How does a binder grip a surface that combines the polar backbone of a strand, hydrophobic side chains and scattered acidic groups? That is the problem posed by this site on a HicB-like antitoxin domain protein, where strands lie beside a helix. The binder is a nanobody, numbered sequentially along its chain rather than by an antibody scheme.

Target: MFIPAALHKDEHSAYGVTIPDLPGCFSCGDTVEEAVANARSAAYMHIDGMIEDGGFKNLAVSSIADLSQEPDYHGATWVMIEIDPAKISRQQIRFNVSWPQYLLDRVDEYTSANHETRSGFLAKAALLTMNQA

Starting nanobody: QVQLQESGGGLVQAGGSLRLSCTASGRTSSIAAMGWFRQAPGKEREFVATVIWFAPYTDYADSVKGRFTISRDNAKNTVYLQMNSLKPEDTAVYYCAAGLGYFGGGRFLEFYWGQGTQVTVSS

Backbone model:
Amino acid sequence: MFIPAALHKDEHSAYGVTIPDLPGCFSCGDTVEEAVANARSAAYMHIDGMIEDGGFKNLAVSSIADLSQEPDYHGATWVMIEIDPAKISRQQIRFNVSWPQYLLDRVDEYTSANHETRSGFLAKAALLTMNQA
Amino acid sequence: QVQLQESGGGLVQAGGSLRLSCTASGRTSSIAAMGWFRQAPGKEREFVATVIWFAPYTDYADSVKGRFTISRDNAKNTVYLQMNSLKPEDTAVYYCAAGLGYFGGGRFLEFYWGQGTQVTVSS
């Protein structure tokens, strides 16, 4: 899916980016390409924060035609940022794993002691591992 | 490669005021937001305030709204935090932060920290 982003540049500044459909989401870059890449990263992190806080239902997409009429966006250059719906979906997906029995027994002992589920443990471990780098 | 230098911390009585400053140096051309965090002894670092470098947008933690005001001087690469009506619970090390993006709730994209400045509010 694609969402509109307003690109701003003064003569002596970097490119600033505002995402109208994600209020409070801002980024910048030295080039248009950097600014858009940073805006895309900020958008995913903003949506993750909204989901974590329990306020995210779905991503609304405004039209540039309507947005360009607003005084706050006068003179902006518009770009479309691609958002992968799978990266923001909270849909439950089932998958199968094959583990050595000793590992599953250890995980079951841990999750029981900590009042967690296998699914919750796996999701937590995946997030921790992906965020270490 | 951004360096942040805080100043203006100190000791003040409850109800008093302080003004913190933070100046950015190095590769400052791509800063989208600057702001402040604080860490009290035995507590996690928490968001205080931020200002966007290219838009008239500010954000504040609920605990400081109406008492603290953040402002910026782009020509000096400096952000200021005016702290009024200070309380003992405002006692903390205050850290400046700068980032390439801001996405709400005190969350920055690719950010740098200052060394911190101590603020102590006596009762």

Every structure and effect described here comes from computer prediction, not measurement. At the start, the nanobody's CDR3 loop pairs its backbone with that of target G24, F26 and C28 and leans on the helix. CDR2 covers the strands around target F26, while CDR1 hydrogen-bonds to target D30. Each mutant is made from and compared with the reference, meaning the best design so far.

Does binding survive Y102L and L109Y intact? No, it is predicted to weaken sharply. In the reference's CDR3, Y102 pairs backbone to backbone with target F26, and L109 rests against target N38 and S41. The mutant cannot be placed reliably on the target, and the cost of removing one ring cannot be separated from that of adding another.

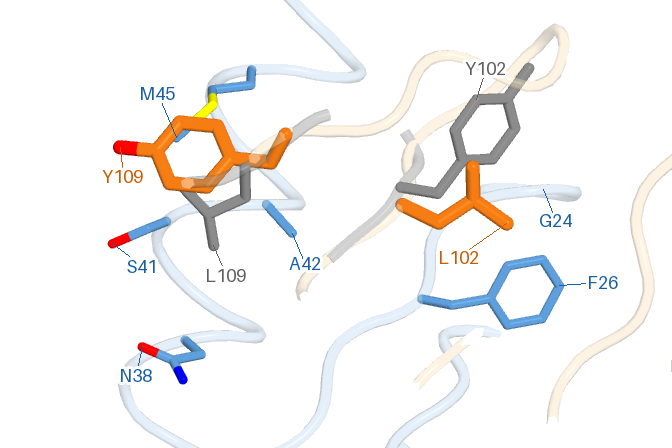
Y102L and L109Y, with old side chains in gray, new ones in orange, and target G24, F26, N38, S41, A42 and M45 in blue. Throughout, dashed lines are the polar contacts of just the one model drawn; only those that persist from model to model count as bonds in the text.

Y102N on its own: good idea or bad idea? Bad idea; predicted binding drops, and the mutant's position is uncertain. Asparagine has the same backbone groups that tyrosine uses to bond with target F26, so the loss suggests that the side chain matters too, perhaps by holding CDR3 in shape.

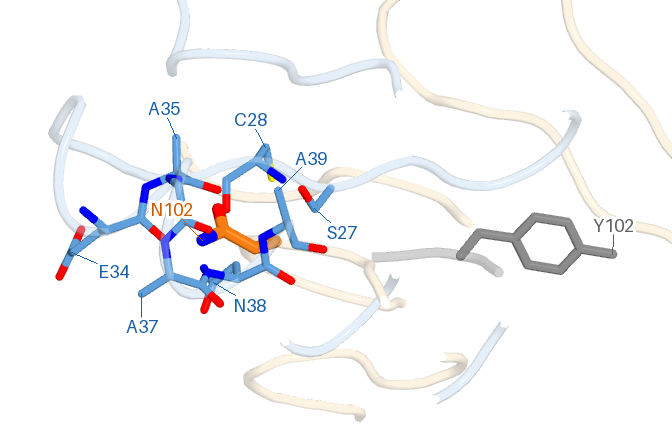
Y102N laid onto the reference's pose, with target S27, C28, E34 and N38.

Do S30Y, F54W, G101L and F103V compromise binding relative to the reference? Yes, according to the prediction. All three loops change: S30 loses the small side chain that bonds to target D30, F54 grows against the strands, G101 gains bulk beside target F26 and S27, and F103 shrinks against the helix. With no dependable model of this complex, no single substitution can be blamed.

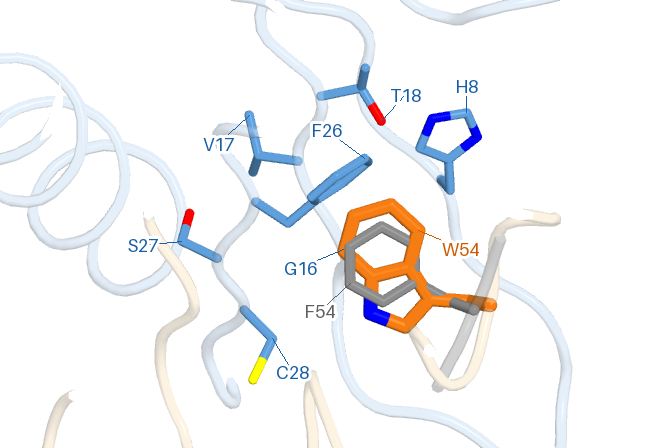
F54W with target G16, V17, T18, F26 and S27.

Would the nanobody hold on more firmly with F54L? No, it is expected to hold less firmly. The CDR2 ring of F54 lies across target G16, V17, F26 and S27. Where leucine would sit is unclear, but since it is also hydrophobic, the missing feature may be a flat face.

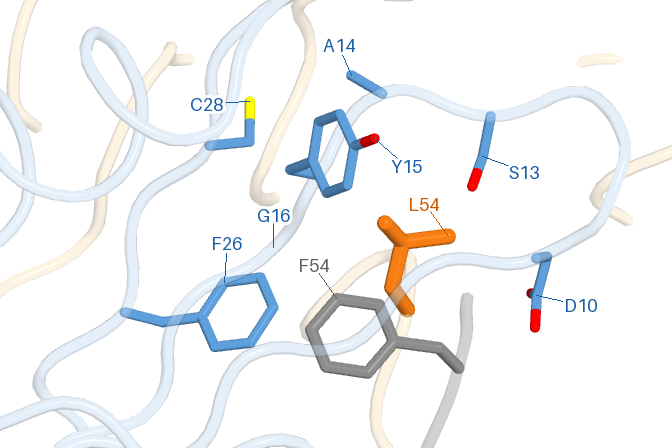
F54L with target S13, A14, G16, F26 and C28.

Does binding come through F54G intact? No, the computed loss is large, and no clear binding arrangement emerges. Glycine removes the whole side chain from the strand surface and makes the loop more flexible, either of which could explain the result. The starting design remains the reference.

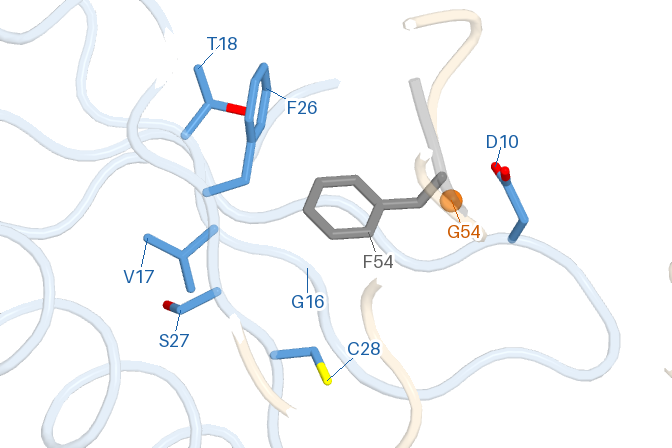
F54G with target G16, V17, T18, F26 and S27.

How about G104Y: good idea or bad? Good idea; predicted affinity rises. In CDR3, G104 offers a backbone hydrogen bond to target G24. Tyrosine trades this for a bond from its backbone to target H46, lies along target H46, G49, M50 and D53, and hydrogen-bonds to D53. The missing side chain at target G49 plausibly leaves room for a ring whose hydroxyl can reach the carboxylate. Elsewhere, binder F103 gives up its own bond to target H46, and binder F54 reaches target T18. This mutant becomes the reference.

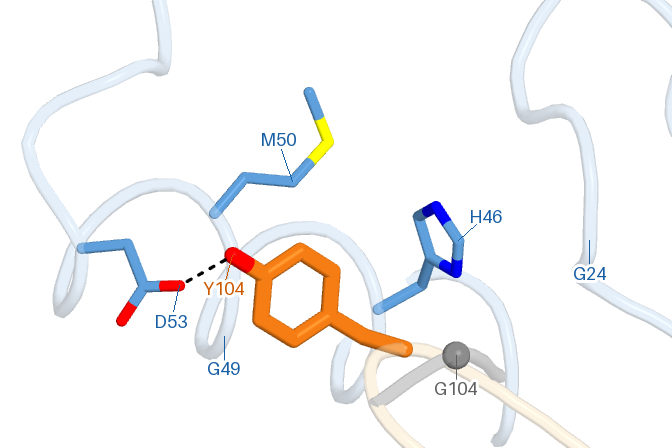
G104Y with target G24, H46, G49, M50 and D53.

Do L100F and Y104S compromise binding? Yes, severely in the prediction. Serine is too short to reproduce tyrosine's coverage of the helix, while phenylalanine adds bulk where CDR3 pairs with the backbone of target C28. Either could matter, and the modelled complex is too uncertain to tell.

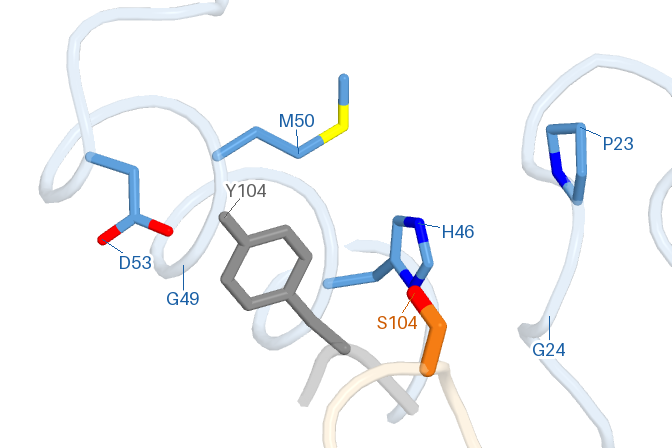
Y104S laid onto the reference's pose, with target G24, H46, G49, M50 and D53.

Would I31F, Y102R, Y104F and R107W give a firmer hold? No, the expected hold is far weaker. Binder I31 only grazes target C28, as binder R107 does target G49 and E52, and both become aromatic. Position 102 exchanges a ring for a charge, and position 104 loses the hydroxyl that bonds to target D53. No trustworthy structure is available to sort out these effects.

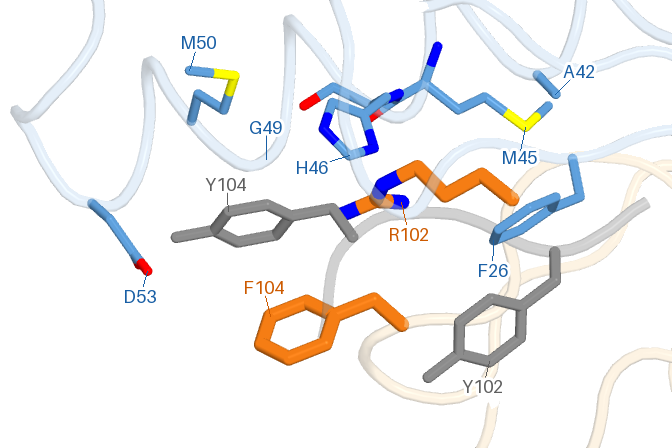
Y104F and Y102R laid onto the reference's pose, with target F26, M45, H46, M50 and D53.

Does binding survive Y104W? No, it is predicted to weaken greatly, leaving the nanobody's placement unresolved. Tryptophan is aromatic, but it is broader than tyrosine and has no hydroxyl for target D53. The patch around target G49 and M50 seems to call for a particular shape and polar tip.

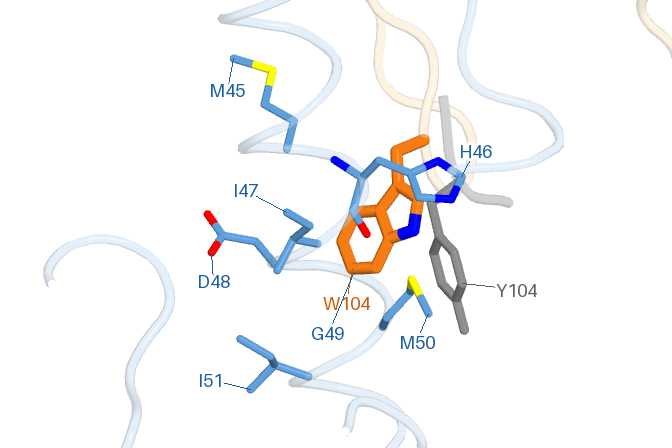
Y104W laid onto the reference's pose, with target M45, H46, G49 and M50.

L100P with F103I: good idea or bad idea? Good idea; modelled binding improves. Proline keeps the backbone bond to target C28, since its carbonyl can still accept a hydrogen bond, and it may stiffen CDR3. Isoleucine retains the packing against target A42, M45 and H46 and adds target C25.

Binder Y104 gains bonds to the backbone of target G49 and M50, while losing its bond to target H46 and its packing against target D53. Binder R107 forms a salt bridge with that aspartate. Neither substitution can be credited alone, and both enter the reference.

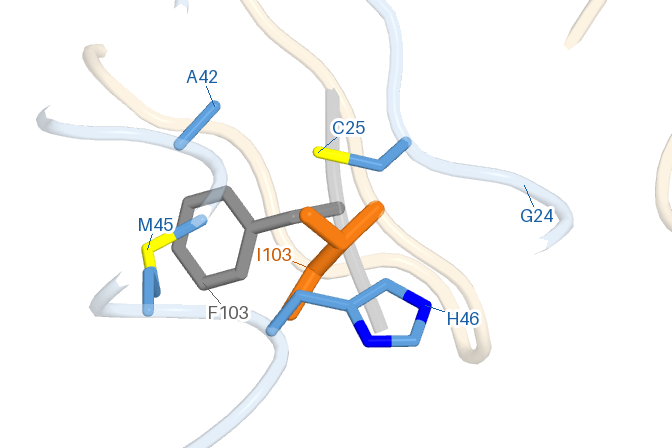
F103I with target G24, C25, A42, M45 and H46.

Is binding compromised by Y57W, P100L, G101Q and I103P? Yes, the predicted decline is steep. The ring at binder 57, which covers target G24 and F26, grows larger; position 100 reverts; and position 101 acquires a side chain. Proline at 103 could distort the loop where it meets target C25 and the helix. These remain possibilities, because the mutant has no convincing docked arrangement.

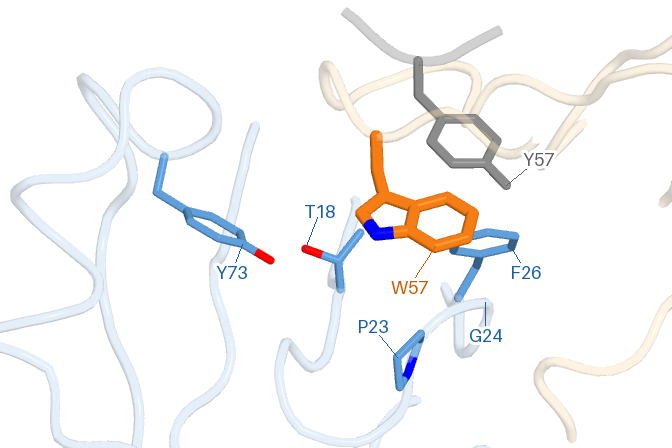
Y57W with target T18, P23, G24, F26 and Y73.

Would the nanobody grip more firmly with I31K, F54H, I103F and F111L? Yes, a firmer grip is predicted. Binder H54 keeps a flat ring against target G16, V17 and F26, loses contact with target S27, and adds a hydrogen bond to the backbone of target V17. Restored F103 covers target A42, M45 and H46 but no longer C25. Binder K31 only brushes target C28, and position 111 has no consistent contact before or after.

Binder S29 now nestles against target G29 and D30, and binder A55 against target F26. Binder Y104 loses its bonds to the helix backbone, and binder R107 its bridge to target D53. The histidine bond is an attractive explanation, but its effect is not isolated. All four substitutions carry forward.

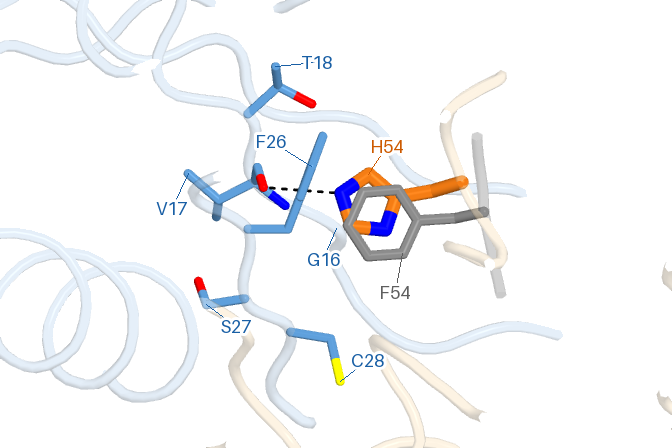
F54H with target G16, V17, T18, F26 and S27.

Does binding withstand A55R, P100F, G101F and Y104S? No, it falls sharply in the prediction, and the nanobody shifts on the target. Binder R55 reaches target H8, D72 and Y73 instead of F26. Binder F100 keeps the bond to target C28 and adds packing there, while F101 meets target S27, N38, A42 and M45. However, binder S104 leaves the helix for a backbone bond to target G24, and H54 trades its bond to target V17 for one to target S13. The new contacts apparently do not make up for those displaced.

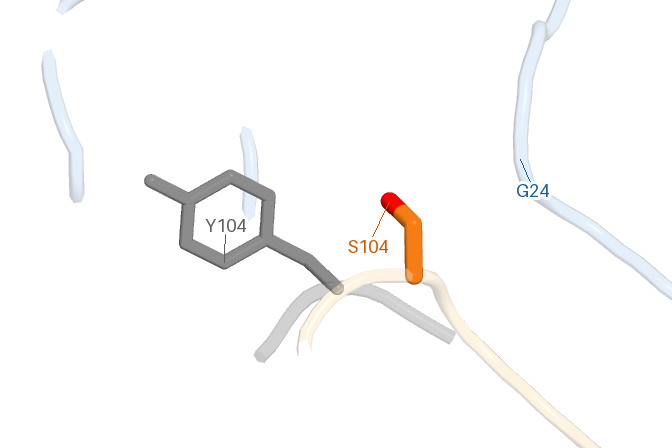
Y104S with target G24, the old binder laid onto the new pose.

And R27K with L109F: good idea or bad? Bad idea; computed affinity drops a long way. In CDR1, R27 forms salt bridges with target D30 and E34, whereas lysine scarcely reaches D30, perhaps because it lacks arginine's length and forked end. Binder L109 spans target N38, S41, A42 and M45, but phenylalanine keeps only A42 and M45, and binder F103 loses target A42. Both substitutions shed contacts, so either may be responsible.

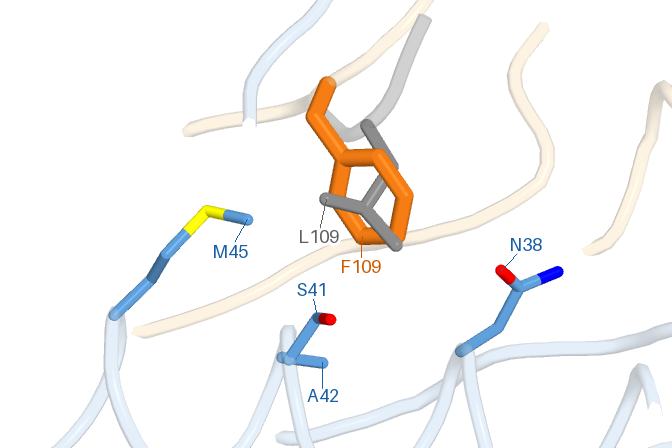
L109F with target N38, S41, A42 and M45.

Does Y104H compromise binding relative to the reference? Yes, it is predicted to. Histidine preserves the hydrogen bonds to target H46 and D53 and still lies against target H46, G49 and M50. Only the packing against target D53 disappears. The smaller, more polar ring may cover the helix less well, though such similar contacts explain the loss only in part.

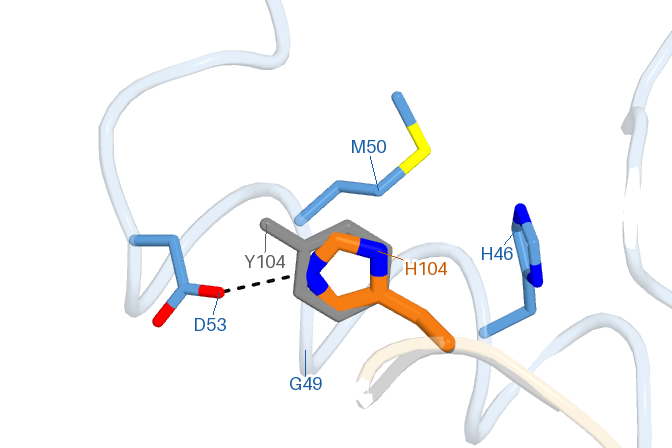
Y104H with target H46, G49, M50 and D53.

Which design comes out best overall? It is the reference carrying I31K, F54H, L100P, G104Y and F111L. Its predicted binding is far better than that of the start, and its interface is modelled with confidence.

Its sequence: QVQLQESGGGLVQAGGSLRLSCTASGRTSSKAAMGWFRQAPGKEREFVATVIWHAPYTDYADSVKGRFTISRDNAKNTVYLQMNSLKPEDTAVYYCAAGPGYFYGGRFLELYWGQGTQVTVSS

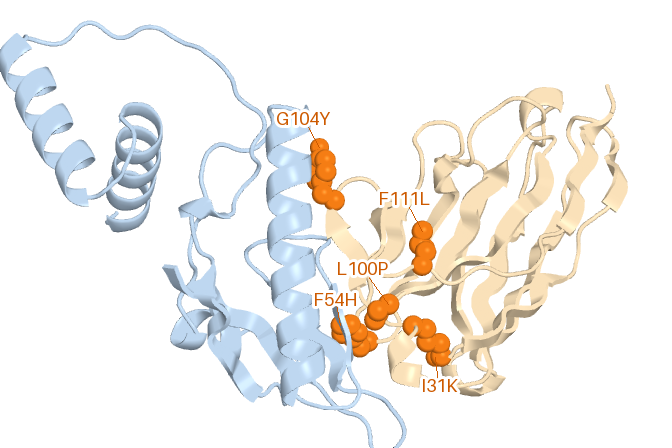
The whole final complex, with the target in pale blue, the binder in pale orange and the side chains that differ from the start as orange spheres.

So what does this target want from a binder? The predictions favor a CDR3 that pairs its backbone with target F26 and C28, with proline or leucine at binder 100 and tyrosine at 102. Along the helix, the clearest preference is for tyrosine at binder 104, its ring over target G49 and M50 and its hydroxyl toward target D53. Phenylalanine or isoleucine at binder 103 and leucine at 109 cover target A42 and M45. On the strands, the predictions favor a modest, flat ring at binder 54, either phenylalanine or histidine, while arginine at binder 27 complements target D30 and E34.

They disfavor leucine or glycine at binder 54, asparagine at 102, and tryptophan or histidine in place of Y104. Bulky replacements for binder G101 and aromatic ones for L109 also look best avoided, although these appear only alongside other substitutions.